Fitting a helical minibinder to a DNA polymerase ligase N-terminal domain

A leucine, lying on a strand just after an arginine, offers a greasy foothold in a site otherwise rich in charged and polar side chains. The site belongs to a DNA polymerase ligase N-terminal domain-containing protein from Actinoplanes, and the binder set against it was a three-helix design of 71 residues. All structures and outcomes described here are a structural model's predictions, and none has been verified by experiment.

Target sequence: MEPAFVLHDHRKPRPHFDLRLEEDGVLRSWAVPRGLPTDPARNRLAVAVPDHDLDHLTYTDADKSIADIGWWQEEDRNDKRIVFTLHGRDGSHRYALIHTDGVNWLLHRTKEQPR

Starting binder sequence: DEEEEERRRFRRNMKRFARKMIKSLRELKSEDDDEDLDDLAANSPHVVREILEEMPDWGPGNPDYLRFFFQ

The predicted pose of the binder on its target:
């Protein structure tokens, strides 16, 4: 069973995106204020936030909609970073989440992308 | 006066955030000659500057920025 992901477009308290990756029975979650990067030269701040229950995968309300949803695949991991591919509605894209300090991570779109 | 103190605090927070992020990115190690991750480490001051320039006033310079995401 491949693990799911969702990208929420969240309007409150201020506009941001939430990236959620299913792992170990929960949704590991990061707020990404500027959304997923589309260019390897453009990196984004990702702020780790509390895990959500799996029910949140399809959750929506007036201030939260699903911008993308699908499954994800771990490509590489160590203590500092996770390299992964998101398989969403409009194709597959590869990223790295790199831990820097506390809850602050960097989200990077890799130069190599899946075919 | 009060506004000037807030601007000084914002700048201190931004500098502290940038310093920590740059240091951490410079320690990034490539496992299989990953030029992409090596470039991030080599260009960390530029990478961090770009991230901060795109952040709104409620970003890391704001001492309360995390509460915008934990709700």
């Amino acid at each position: 069973m491949e693990p799911a992901f969702v990208l929420h477009d969240h309007r409150k308290p201020r506009p941001h995106f939430d990236l959620r990756l299913e792992e170990d029975g929960v949704l590991r979650s990061w707020a990404v204020p500027r959304g997923l990067p589309t260019d390897p030269a453009r990196n984004r701040l990702a702020v780790a936030v509390p895990d959500h229950d799996l029910d949140h995968l399809t959750y929506t309300d007036a201030d939260k909609s699903i911008a993308d949803i699908g499954w994800w695949q771990e490509e590489d991991r160590n203590d500092k970073r996770i390299v992964f591919t998101l398989h969403g509605r409009d194709g597959s894209h590869r990223y790295a989440l790199i831990h820097t300090d506390g809850v602050n991570w960097l989200l990077h779109r890799t130069k190599e992308q899946p075919r | 006066d009060e506004e000037e103190e807030e601007r000084r605090r914002f700048r201190r927070n931004m500098k502290r955030f940038a310093r920590k992020m740059i240091k951490s990115l410079r320690e990034l190690k490539s496992e299989d000659d990953d030029e992409d991750l090596d470039d991030l480490a080599a260009n960390s001051p530029h990478v961090v500057r770009e991230i901060l320039e795109e952040m709104p006033d409620w970003g890391p310079g704001n001492p309360d920025y995390l509460r915008f995401f934990f709700q």

That leucine is the target's L45. In the starting design, the binder's second helix covered it and reached across to L106, H108 and K111. The first helix lay along target residues K80 and I98 to D101, and the third reached V49 and P50. Each round introduced mutations into the running best, which at first was this design.

Round 1 combined I51L and Y65W, and the variant ranked far worse. The binder's I51, in the second helix, had rested against target N43, R44, L45 and L106, while Y65, in the third, had hydrogen-bonded to target N104. Tryptophan is bulkier and lacks tyrosine's hydroxyl, which may have mattered. The model could not place the variant reliably, however, so neither mutation could be singled out, and both were dropped.

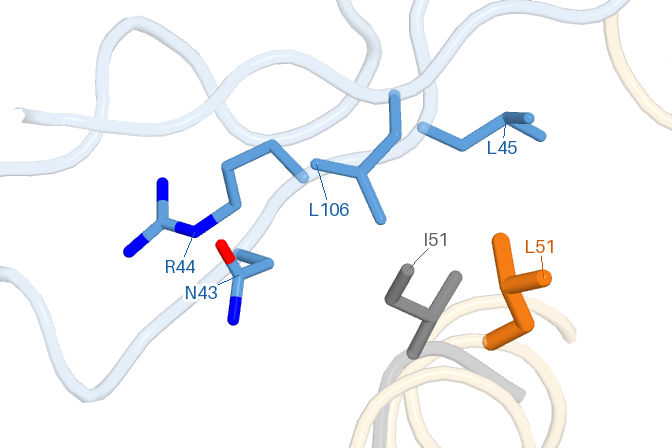
I51L beside target N43, R44, L45 and L106, with the variant laid onto the earlier pose; the old side chain is gray, the new one orange and the target's residues blue. Here and below, any dashes link polar atoms that lie close in one sampled model; the text counts only contacts that most of the models share.

Round 2 introduced M21L, E31Q, L40A and Q71D, a set predicted to be strongly deleterious. The binder's M21 had touched target T100 and its L40 had lain against H108, whereas E31 and Q71 had little or no contact. Alanine would leave much of leucine's space empty, a plausible cost, but no dependable binding mode emerged to confirm it.

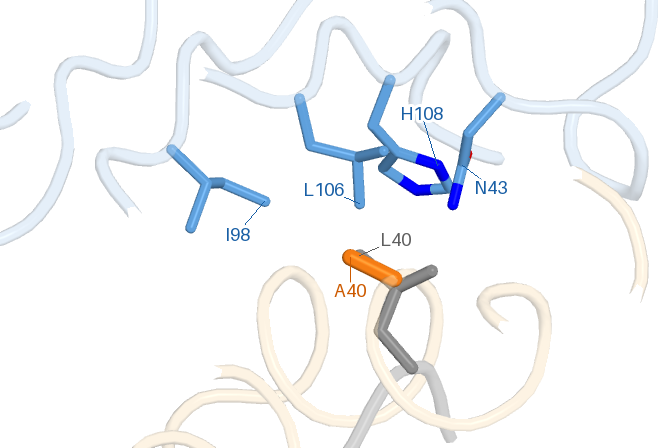
L40A with target N43, I98, L106 and H108.

In round 3, M21L was paired with D36E, and the result was far inferior by the score. The binder's D36 had fitted against target H108, T110 and K111, hydrogen-bonding to H108 and the backbone of K111. Glutamate keeps the charge but carries it one carbon farther out, which might have disturbed that fit. Again the placement was uncertain, and the starting design stood.

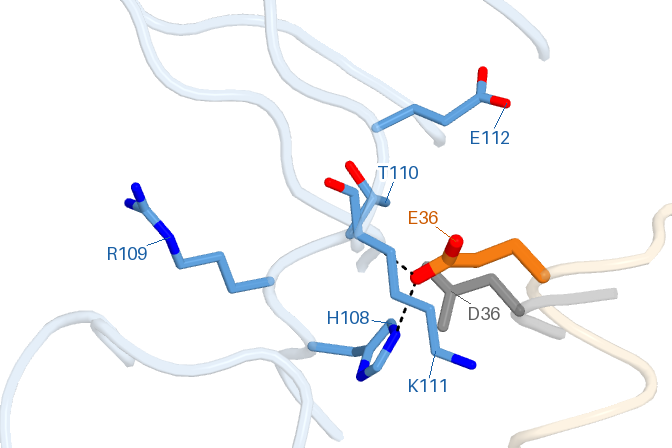
D36E with the target stretch from H108 to E112.

Round 4 made the mutations M21Y, I51M, W58I and P60V, and the variant was predicted to bind much more weakly. All four positions had touched the target: M21 at T100, I51 around L45 and L106, W58 at R14, and the loop residue P60 at L45. With so many shapes altered and no trustworthy complex to inspect, the cause remained open.

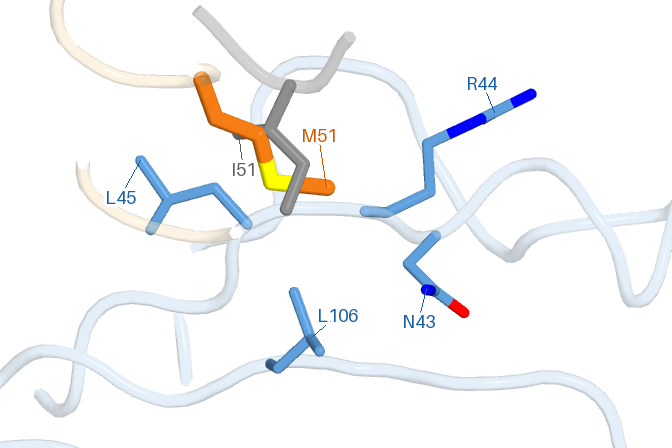
I51M with target N43, R44, L45 and L106.

W58L and L66K, tried in round 5, ranked far worse. The binder's W58 had leaned on target R14, and its L66 on target V103. An indole offers an arginine a broad face that leucine cannot match, and lysine is a poor partner for valine. Either could have contributed, although the model found no convincing position for this binder.

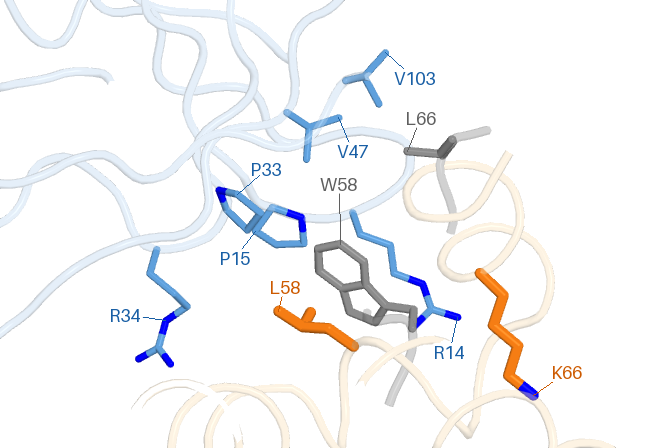
W58L and L66K, laid onto the earlier pose, with target R14, P33, V47 and V103.

Round 6 brought together L37F, E50Q, I51L and F68Y, which were predicted to be beneficial. In the second helix, L37 had only grazed target R81, A96 and I98, but phenylalanine settled against all three and V83. The larger ring appeared to fill a mostly nonpolar patch that leucine could hardly reach. The binder's L51 kept target R44, L45 and L106 but not N43, and Q50, like the glutamate before it, just brushed A41. In the third helix, Y68 added target R14 to its contact with P13.

No mutation could take sole credit, and all four entered the running best. Since I51L was accommodated here, Y65W became the likelier culprit in round 1, though the backgrounds differed.

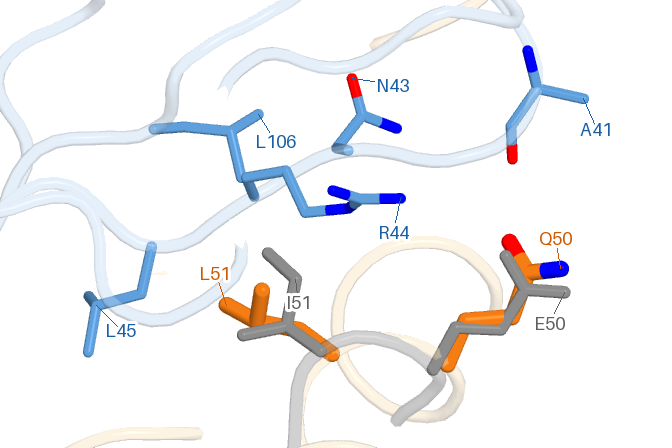
I51L and E50Q with target A41, N43, R44, L45 and L106.

Round 7 tested M21L with S24R, and the pair was superior by the score. Both lie in the first helix. L21 touched target T100 just as methionine had. S24 had rested on T100 and hydrogen-bonded to target K80 and the backbone of H99. Arginine gave up the T100 contact and the bonds to K80, but lay along K80 and H99 and bonded to both the side chain and backbone of H99. Its length and several hydrogen-bond donors seemed to suit this polar edge.

Nearby, the binder's E31 gained a salt bridge to target K80, and its L28 reached R81. Both mutations were carried forward, which showed that M21L, present in two rejected variants, was acceptable in this setting. In the new complex, the binder's Q50 also hydrogen-bonded to the target loop at A41 and N43.

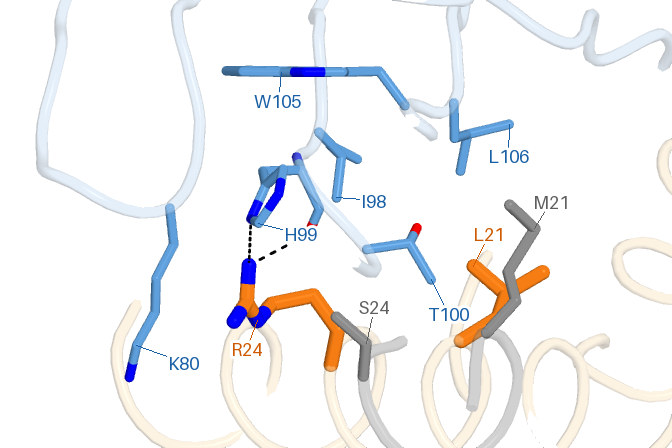
S24R and M21L with target K80, H99, T100 and L106.

Round 8 applied E35D and F70I, and the variant ranked worse. The binder's E35 had formed a salt bridge with target K111, but the shorter aspartate made no lasting contact. F70 had covered target V49 and P50, while isoleucine reached only P50. Each replacement kept the general chemistry and apparently lacked the reach, so neither was retained.

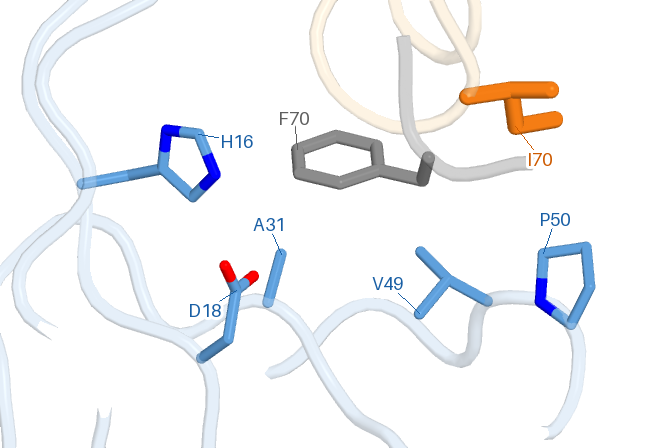
F70I with target H16, A31, V49 and P50.

L25F and D36E followed in round 9 and were predicted to be deleterious. The binder's F25 pressed on target L106, which leucine had scarcely met. E36 kept its hydrogen bonds to target H108 and the K111 backbone and added one to the backbone of E112. It no longer lay snugly against H108, though, and the neighboring E35 lost its salt bridge to K111. Both variants containing D36E had now fallen short, suggesting that aspartate fitted this corner better, although neither isolated the mutation.

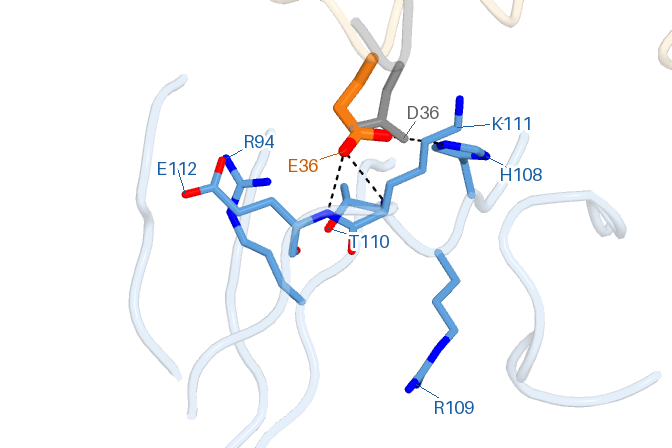
D36E with target H108, T110, K111 and E112.

In round 10 the mutations were E27L and L51V, and the binder was predicted to bind far more weakly. Its E27 had been at the fringe of target K80, and leucine there touched nothing consistently. Its L51 had by now spanned target N43, R44, L45 and L106, of which valine retained only L45. A side chain too short to bridge the two target leucines was a reasonable explanation, although the binder's salt bridges to K80 and K111 from E31 and E35 also disappeared.

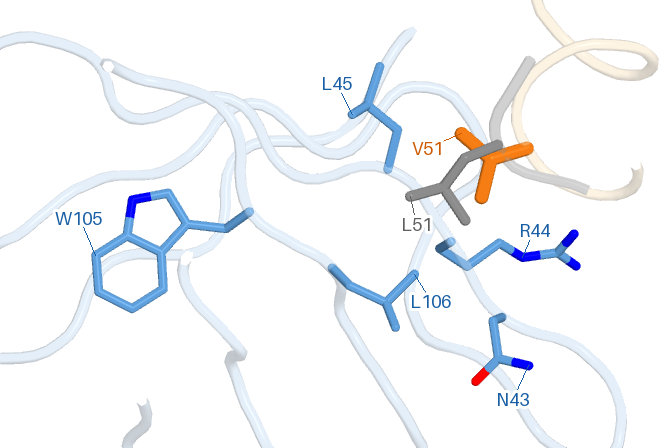
L51V with target N43, R44, L45 and L106.

Round 11 paired L51Y with E53F, and the variant proved far inferior by the score. The binder's Y51 kept target R44, L45 and L106 and even hydrogen-bonded to the backbone of W105. Position 53 lost its backbone hydrogen bond to target R34. Farther along the helix, E35 and D36 lost bonds to target K111, and F37 left I98. The added bulk may have unseated the helix, at a cost that one new hydrogen bond did not repay.

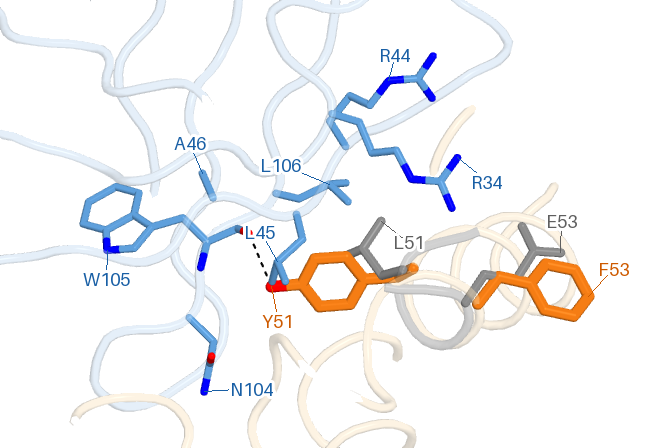
L51Y and E53F with target R34, R44, L45, W105 and L106.

Round 12 combined L21V, F37Y, L51R and E53R, with an effect predicted to be severely deleterious. The binder's L21 had touched target T100, F37 had covered R81 and I98, and E53 had bonded to R34. Arginine at 51 would put a charge against target L45 and L106, and both new arginines would lie near the target's own. These were only chemical suspicions, because the complex could not be modelled with confidence.

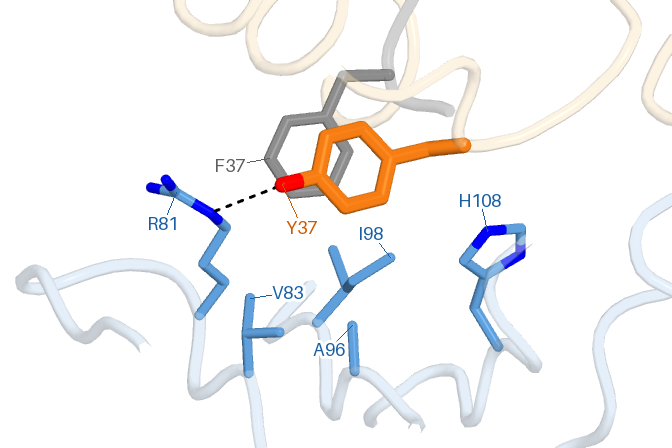
F37Y with target R81, V83, A96 and I98.

Q50M and N62H, the mutations of round 13, ranked far worse. The binder's Q50 had nestled against target R42 and N43, hydrogen-bonding to the N43 side chain and the backbones of A41 and N43. Methionine, with no amide, merely skimmed R42. Loop position 62 stayed clear of the target with either residue, so the lost hydrogen bonds were the more likely cause.

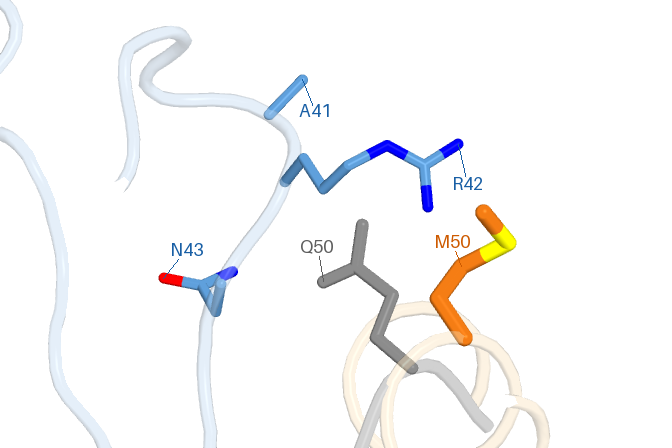
Q50M with target A41, R42 and N43.

Round 14 introduced F17L, L21V, L28Q and E54Q, and predicted binding became much weaker. In the first helix, F17 had covered target T100 and N104, L21 had met T100, and L28 had lain across K80, R81 and I98. E54, in the second, had touched target R34 and L45 and bonded to the L45 backbone. None of the replacements held a contact, and the binder shifted on the target. Shrinking or polarizing three nonpolar side chains on one helix probably loosened it, though E54Q may have shared the blame.

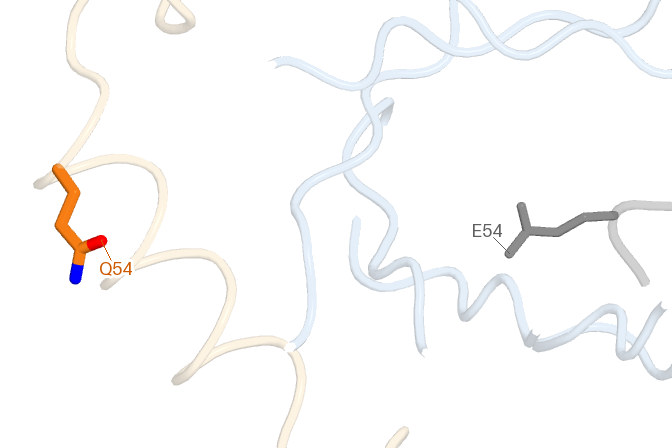
E54Q, with the old binder laid onto the new pose and no target residue near enough to be drawn.

Round 15 tried Q50R with L51F, which ranked far below the running best. The binder's R50 lost the hydrogen bonds of glutamine and hovered at the edge of target A41 and R42, the latter a like charge. F51 touched the same four target residues as leucine, so its own contacts revealed no defect. Together with round 13, this pointed to the value of the amide at position 50, without clearing phenylalanine at 51.

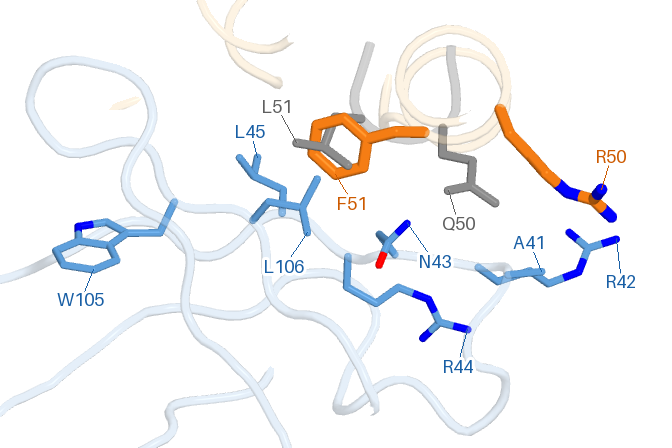
L51F and Q50R with target A41, R42, N43, L45 and L106.

In round 16, F37E and L40S gave a variant far inferior by the score. The binder's F37 had covered target R81 and I98, and its L40 had covered L106 and H108. Although glutamate might in principle pair with R81, no reliable complex was predicted. Removing two adjacent nonpolar supports was the probable reason, consistent with the earlier result for the set containing L40A.

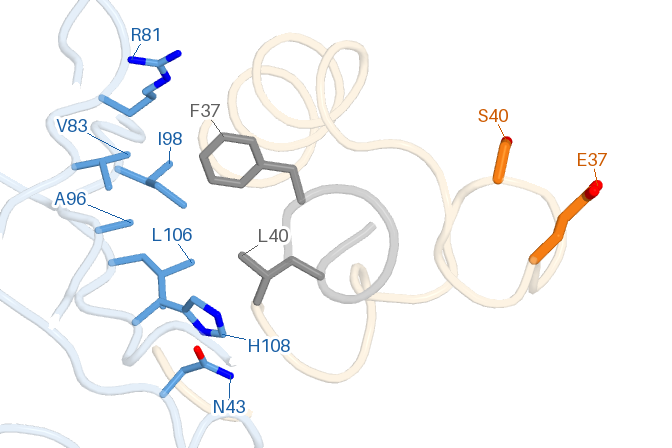
F37E and L40S, laid onto the earlier pose, with target R81, I98, L106 and H108.

Round 17 made R9Q, W58L, G59A and F70L, and the combination was predicted to be deleterious. The binder's W58 had spread over target R14, H16 and P33, whereas leucine touched P33 and L45 instead. L70 held target P50 but lost V49, as isoleucine had. Position 9 remained away from the target, and A59 lost glycine's faint contact with L45. The large aromatics at 58 and 70 thus appeared to cover surface that aliphatic substitutes missed.

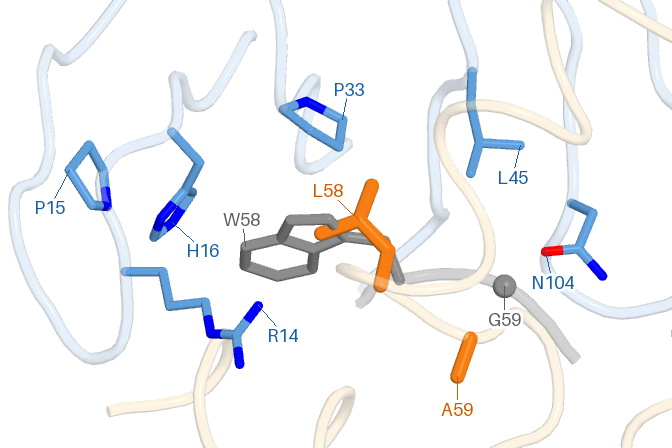
W58L and G59A with target R14, H16, P33 and L45.

Round 18 combined R24H, L25V, E53D and D57T, and the variant ranked far worse. The binder's H24 left target K80 and H99 for T100 and D101, hydrogen-bonding to both. V25 only brushed target T100, D53 lost the backbone bond to R34, and T57 lost aspartate's contact with R14. The whole binder moved, and its L28 came away from target K80 and R81. The new hydrogen bonds evidently did not compensate, but the four mutations could not be separated.

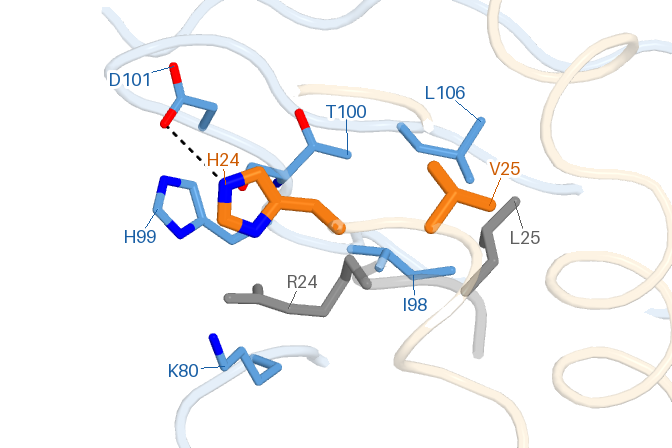
R24H and L25V with target K80, H99, T100, D101 and L106.

The best design overall was the one from round 7, carrying M21L, S24R, L37F, E50Q, I51L and F68Y. It ranked far better than the start, and its interface was predicted with confidence.

Final binder sequence: DEEEEERRRFRRNMKRFARKLIKRLRELKSEDDDEDFDDLAANSPHVVRQLLEEMPDWGPGNPDYLRYFFQ

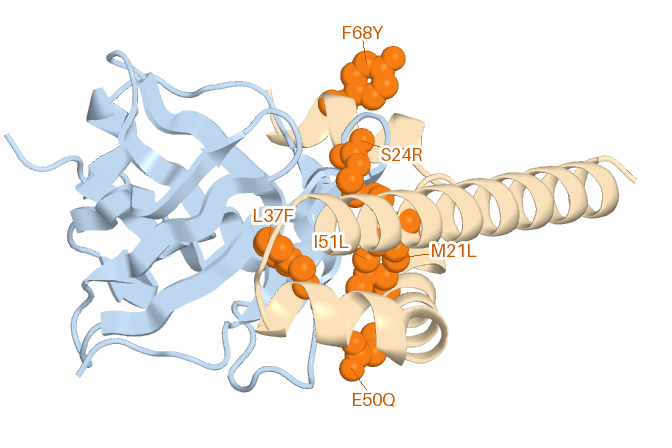
The final complex, with the target pale blue, the binder pale orange and the side chains that differ from the start shown as orange spheres.

The predictions favored a nonpolar center on the binder's second helix: leucine at 51 across target L45 and L106, leucine at 40 against L106 and H108, and phenylalanine at 37 over R81 and I98. On the first helix, they favored nonpolar F17, L21 and L28 along the target surface from N104 and T100 to I98 and K80. Large aromatics suited the flank, with binder W58 on target R14, H16 and P33, and binder F70 on V49 and P50.

Around that center, the favored polar side chains were matched in length as well as chemistry. These were arginine at 24 for target H99, glutamine at 50 for the A41 to N43 loop, aspartate at 36 for H108 and the K111 backbone, and glutamates at 31 and 35 for K80 and K111. Because mutations always came in groups, the cautions are inferences. The predictions argued against shrinking the nonpolar anchors or making them polar, putting a shorter, aromatic or charged residue at 51, removing the amide at 50, and treating aspartate and glutamate as interchangeable at 35 and 36.